# Side-chain substitutions in a minibinder for a PH domain-containing protein

The starting design is a helical minibinder of 78 residues that rests its first two helices against a largely helical site on its target, a PH domain-containing protein.

Target sequence: MTEQDREKWMARFQVRLAMQPGVDRTVVLRAVKDVAGHCAVTGEHPRAAFGDPDAYAVRAAARLVPADRAARAERHGKVRDAIDSVRKKAGDLSGL

Starting binder sequence: SRKEIINVIRNLSVVYEEAGGDKEKQRRRRKNVSDEIIESLSGKLPKNSMEFVRKILKKLRDQSTAEEFLSLLEKILS

Predicted structure:
């Protein structure tokens, strides 16, 4: 597998993900970083690690869109007490 | 619609700015993403809408940063 094949997989994944319902720039950036980070650590081609880019875009959106909406709702809570609750949950999000 | 298409392109602006590449890698990423947008929309839009998409992608390909890309996109929308 060539570097160009990796780049083409990533481009298709990004575009298909951006077209999924509810996906915004935050979701796209997170997903790209997750795939790139995994491949950098493991040396795997993203097709070997994640399969077909179209199918994985559907699965990634299904996982990441609800998580993004929950995190955004927590941030839009403007009271100090809500911020304290988000700090406890943010520890879990940093583990992603 | 035009608004939906622009939102998809806006959502992809962060990947034009992703760190870790030299200028040639950035140009390849932009070309690959542009080609995939065109392929994904091919046959799903009227020819005039596809020409609009191609013109936008051509103008945006040469932006150096996500900030420049978003600024140009906002000017196109106004």

On binder helix 1, V8 packs against target A18 and M19, N11 against A18, and V14 against L29. On helix 2, binder V33, E36, I37 and S40 line a target stretch running from A11 to M19, while binder R28 and E36 form salt bridges with target E7 and R12, respectively. All structures and changes in binding described here are computed, and none has been confirmed by measurement.

Each step modifies the best design so far and is compared with it.

## Step 1: E36F

Binder E36 packs on target A11, R12 and V15 in addition to pairing with the charge of R12. When introduced into this binder, E36F is predicted to have little effect on binding, and it is not kept. Phenylalanine covers the same residues and also reaches target K8, so added packing may offset the lost salt bridge.

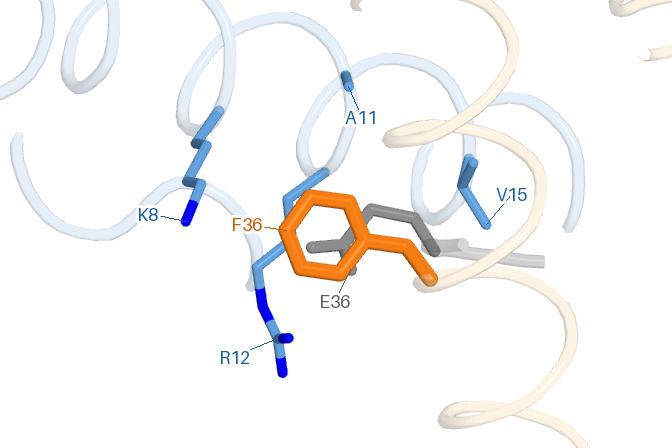
E36F beside target K8, A11, R12 and V15, with the old side chain gray, the new one orange and target residues blue. Only one of the repeated predictions is pictured each time, with dashes for its possible hydrogen bonds; the text follows the consensus of the predictions, so the two can differ.

## Step 2: V8A and E39F

Binder V8 sits against target A18 and M19, whereas E39, on helix 2, only grazes target R12. Predicted affinity declines with V8A and E39F, and both are discarded. Each new residue keeps its predecessor's neighbors, but binder S40 loses its packing on target M19. Alanine may fill the hydrophobic patch less well, although the two effects cannot be separated.

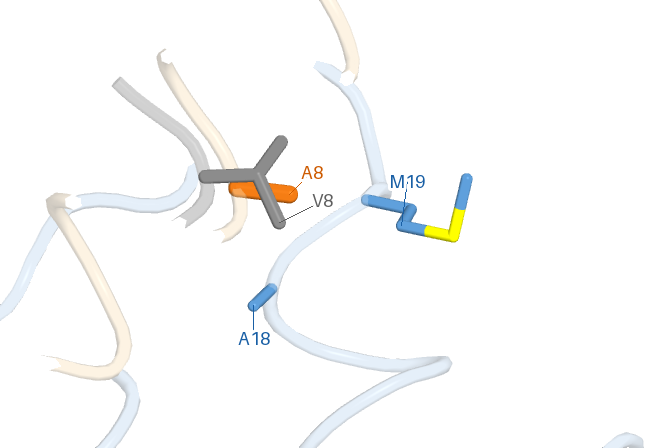
V8A with target A18 and M19.

## Step 3: V15L and R28H

Binder V15, on helix 1, brushes target Q14, and binder R28 pairs with target E7. Calculations indicate that V15L with R28H disfavors complex formation, so the starting design stands. Leucine remains peripheral, while the shorter, mostly neutral histidine makes no lasting target contact. Binder R29 takes over the salt bridge to E7, apparently without making up for the changes.

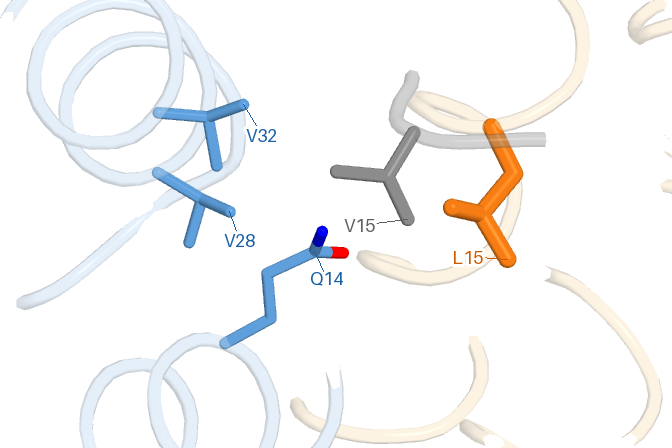
V15L with target Q14, V28 and V32.

## Step 4: N7R

Binder N7, on helix 1, has no persistent contact with the target. When N7R is applied, predicted binding strengthens, and this becomes the best design so far. Arginine hydrogen-bonds to the backbone of target A18, Q20 and V23, where a helix gives way to a loop. Its length and multiple donors probably suit the carbonyl oxygens exposed at such a helix end. Binder N11 also gains a hydrogen bond to the backbone of target A18.

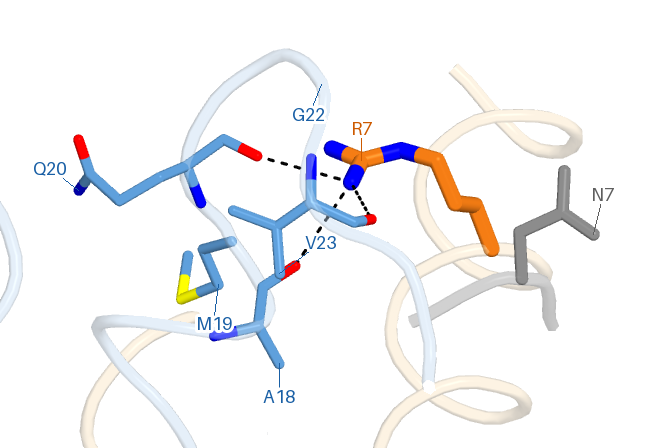
N7R with target A18, M19, Q20, G22 and V23.

## Step 5: R7N and K31R

Binder R7 now engages the target backbone, while K31, on helix 2, makes no regular contact. The variant carrying R7N and K31R has lower predicted affinity and is dropped. Neither new residue engages the target, and binder N11 loses its bond to target A18. Given step 4, removing R7 is the likely cause.

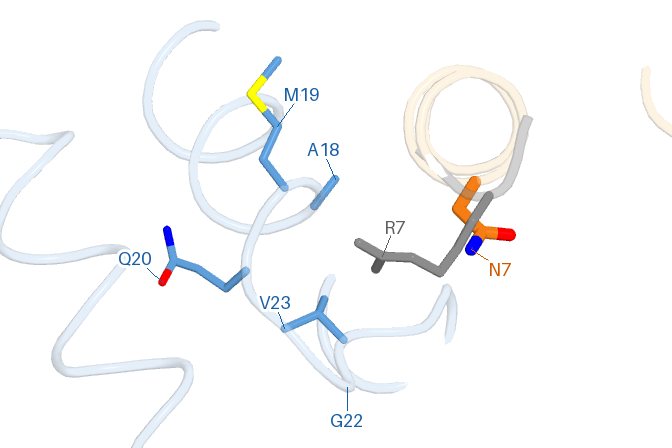
R7N with target A18, M19, Q20, G22 and V23.

## Step 6: V14A and E18L

On helix 1, binder V14 packs on target R25, V28 and L29, and binder E18 hydrogen-bonds to target Q14 and packs on V32. Introduced together, V14A and E18L leave predicted binding about the same and are not adopted. Alanine still meets target V28 and L29, and leucine keeps the contact with V32 without the hydrogen bond. Nonpolar side chains seem acceptable on this hydrophobic surface, though one substitution could be offsetting the other.

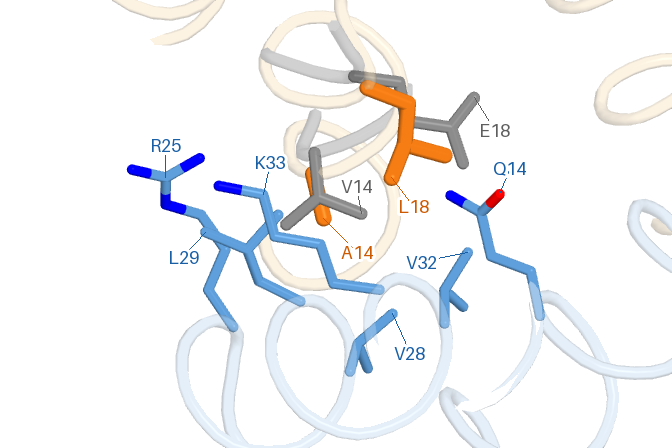
V14A and E18L with target Q14, R25, V28, L29, V32 and K33.

## Step 7: E36D

Binder E36 still lies across target A11, R12 and V15. Predicted affinity falls with E36D, so glutamate stays. Aspartate shifts the salt bridge from target R12 to R16 and no longer packs on A11. Since uncharged phenylalanine is tolerated here, reach and surface coverage probably matter more than charge alone.

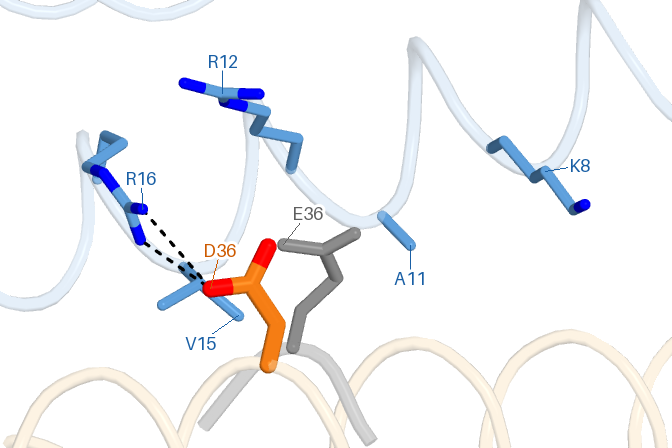
E36D with target K8, A11, R12, V15 and R16.

## Step 8: R7N and V8A

Binder R7 and V8 meet the target around A18, through backbone hydrogen bonds and packing, respectively. Calculations indicate that R7N with V8A disfavors the complex, and neither is retained. Asparagine only skims target V23, alanine still touches A18 and M19, and binder N11 loses its hold on target A18. The loss of arginine could explain the result, leaving the cost of alanine uncertain.

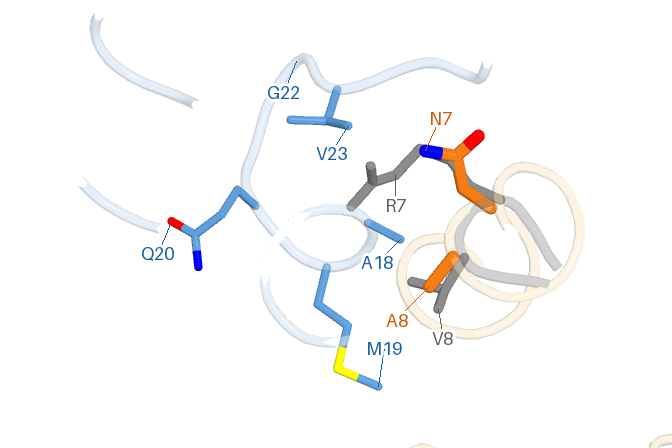
R7N and V8A with target A18, M19, Q20, G22 and V23.

## Step 9: N32Q

Binder N32, on helix 2, lightly touches target E7, K8 and A11. With N32Q, binding is expected to weaken, and asparagine is kept. Glutamine stays marginal, near target E7 and A11, while contacts elsewhere are both gained and lost. These shifts offer no clear explanation.

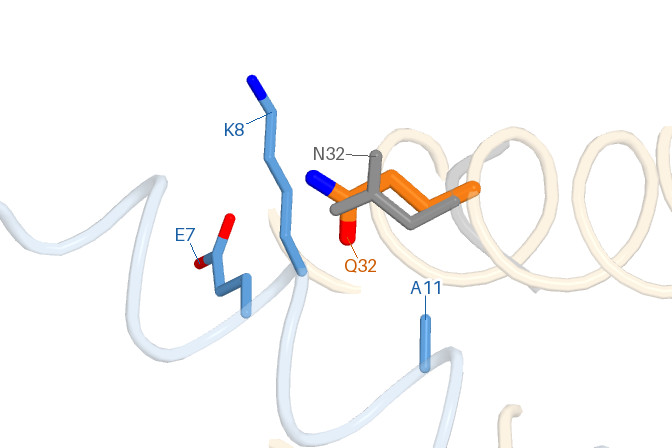
N32Q with target E7, K8 and A11.

## Step 10: R29L

Binder R29, on helix 2, has no stable target partner. The R29L variant shows increased predicted affinity and becomes the best design so far. Leucine packs on target E7, presumably against the nonpolar part of its side chain, and binder V14 and E17 gain packing on target Q14 and L29, respectively. A compact hydrophobic residue may help the helices settle, even though binder N11 gives up some contacts.

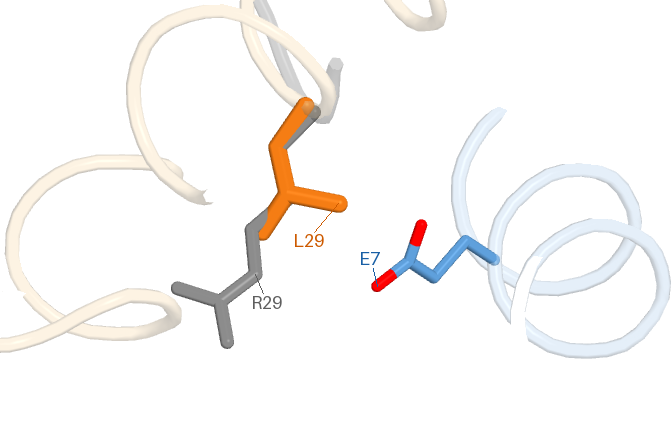
R29L with target E7.

## Step 11: V14Q

Binder V14 now nestles among target Q14, R25, V28 and L29. Introducing V14Q is predicted to impair binding severely, and it is rejected. Glutamine makes only glancing contact with target Q14, L29 and V32, and binder E17 loses its salt bridge to target R25. A longer, polar side chain appears poorly suited to this largely nonpolar spot.

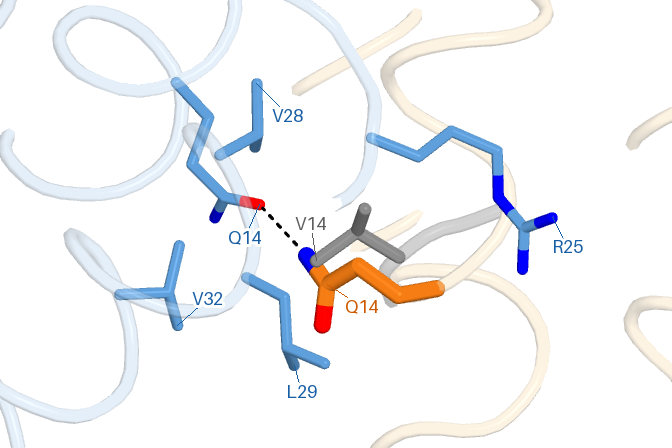
V14Q with target Q14, R25, V28, L29 and V32.

## Step 12: V8I and I37L

Binder V8 packs on target A18 and M19, and binder I37 on target V15. Predicted affinity improves with V8I and I37L, and both enter the best design so far. I8 keeps the same partners with a larger side chain, L37 spans target V15 and M19, and binder N11 regains hydrogen bonds to the backbone of target A18 and V23. Fuller packing around M19 is a plausible reason, but neither substitution can be credited alone.

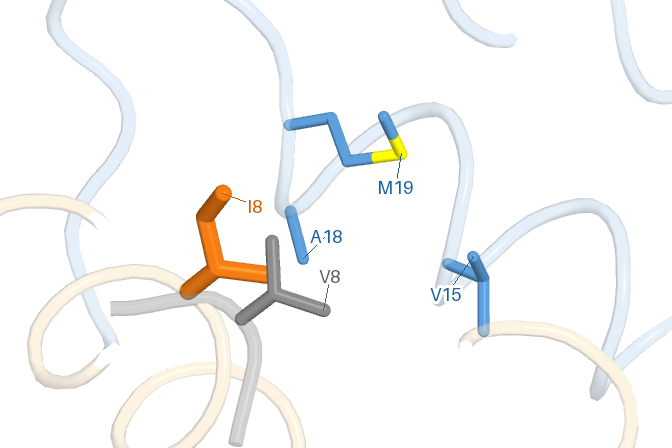
V8I with target V15, A18 and M19.

## Step 13: V14M

In this design, binder V14 contacts target R25, V28 and L29. Calculations indicate that V14M disfavors complex formation, so valine remains. Methionine trades target R25 for V32, and binder S13 loses its backbone hydrogen bond to R25. Hydrophobicity alone seems insufficient: this position probably also needs a short side chain.

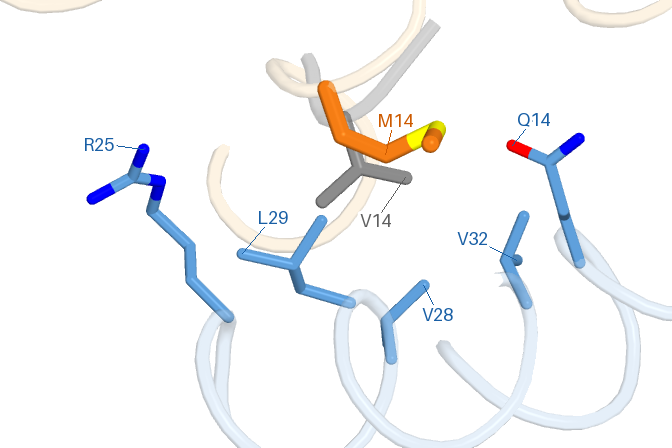
V14M with target Q14, R25, V28, L29 and V32.

## Step 14: E17F

Binder E17, on helix 1, forms a salt bridge with target R25 and packs on target L29. When E17F is applied, binding is expected to weaken sharply, and the substitution is discarded. Phenylalanine finds no lasting contact, and binder S13 loses its hydrogen bonds to R25. The glutamate may hold this arginine in place for the neighboring interactions.

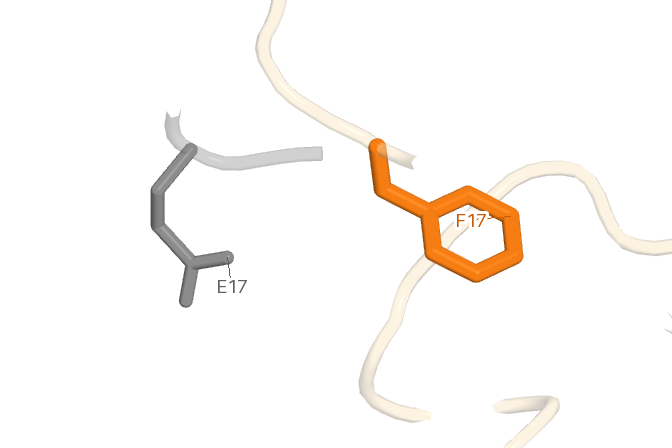
E17F, with the previous binder superimposed on the new pose and no target residue near enough to show.

## Step 15: V14E and R28L

Binder V14 rests on target R25, V28 and L29, while binder R28 pairs with target E7. The variant with V14E and R28L has far lower predicted affinity and is set aside. It yields no reliable bound structure, so its contacts cannot be interpreted. Placing a charge against a nonpolar patch and removing a salt bridge could each contribute.

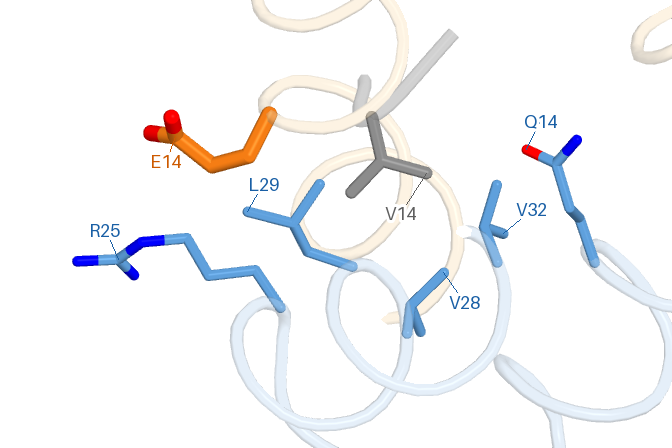
V14E with target Q14, R25, V28, L29 and V32.

## Step 16: L29Y

Binder L29 packs on target E7. Introducing L29Y is predicted to impair binding greatly, and leucine is retained. Tyrosine leaves E7 to pack on target M10 and Q14 and hydrogen-bond to Q14, while binder S13 loses its backbone bond to target R25. The new contacts do not explain the decline, though the bulky ring may disturb how the helices sit.

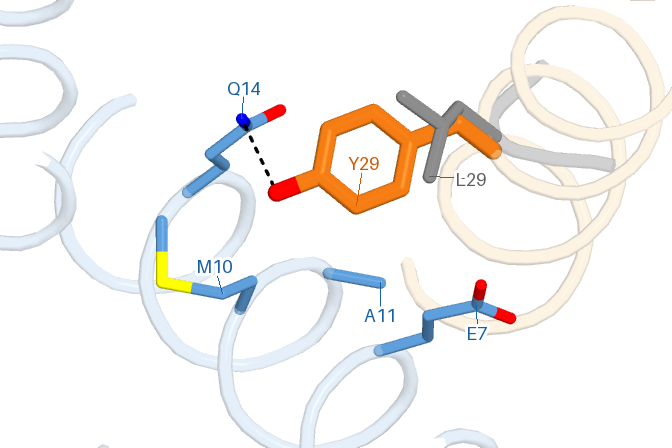
L29Y with target E7, M10, A11 and Q14.

## The final design

The best design overall comes from step 12 and carries N7R, V8I, R29L and I37L. Its predicted binding is far better than that of the starting design, and its interface is modelled with confidence.

Final binder sequence: SRKEIIRIIRNLSVVYEEAGGDKEKQRRLRKNVSDELIESLSGKLPKNSMEFVRKILKKLRDQSTAEEFLSLLEKILS

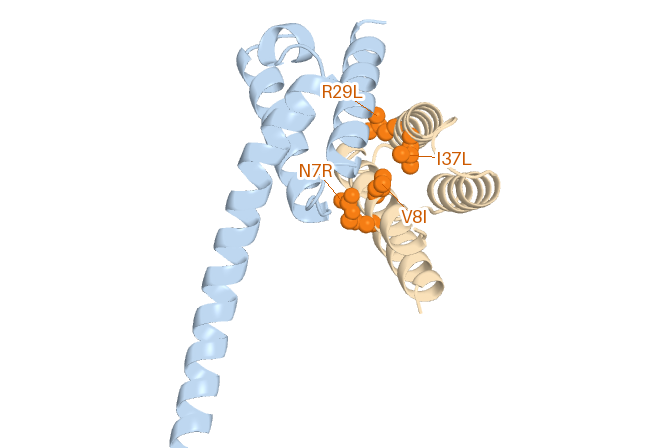
The final complex, with the target pale blue, the binder pale orange and side chains that differ from the start as orange spheres.

## What the target wants from a binder

On binder helix 1, the predictions favor arginine at position 7 to reach the backbone of target A18, Q20 and V23, a short nonpolar residue at 14 against target V28 and L29, and glutamate at 17 to pair with target R25. Binder N11, L12 and S13 add hydrogen bonds and packing, although no step varies them.

Around target V15, A18 and M19, the predictions favor aliphatic packing from binder I8 and L37, assessed only as a pair. On helix 2, they also favor leucine at 29 beside target E7 and a side chain at 36 long enough to cover target A11, R12 and V15. Binder R28 is probably worth keeping for its salt bridge to target E7, though it is only ever replaced alongside another residue.

The binder substitutions to avoid, on these predictions, are long or polar residues at 14, phenylalanine at 17, tyrosine at 29, glutamine at 32, aspartate at 36 and a return to asparagine at 7.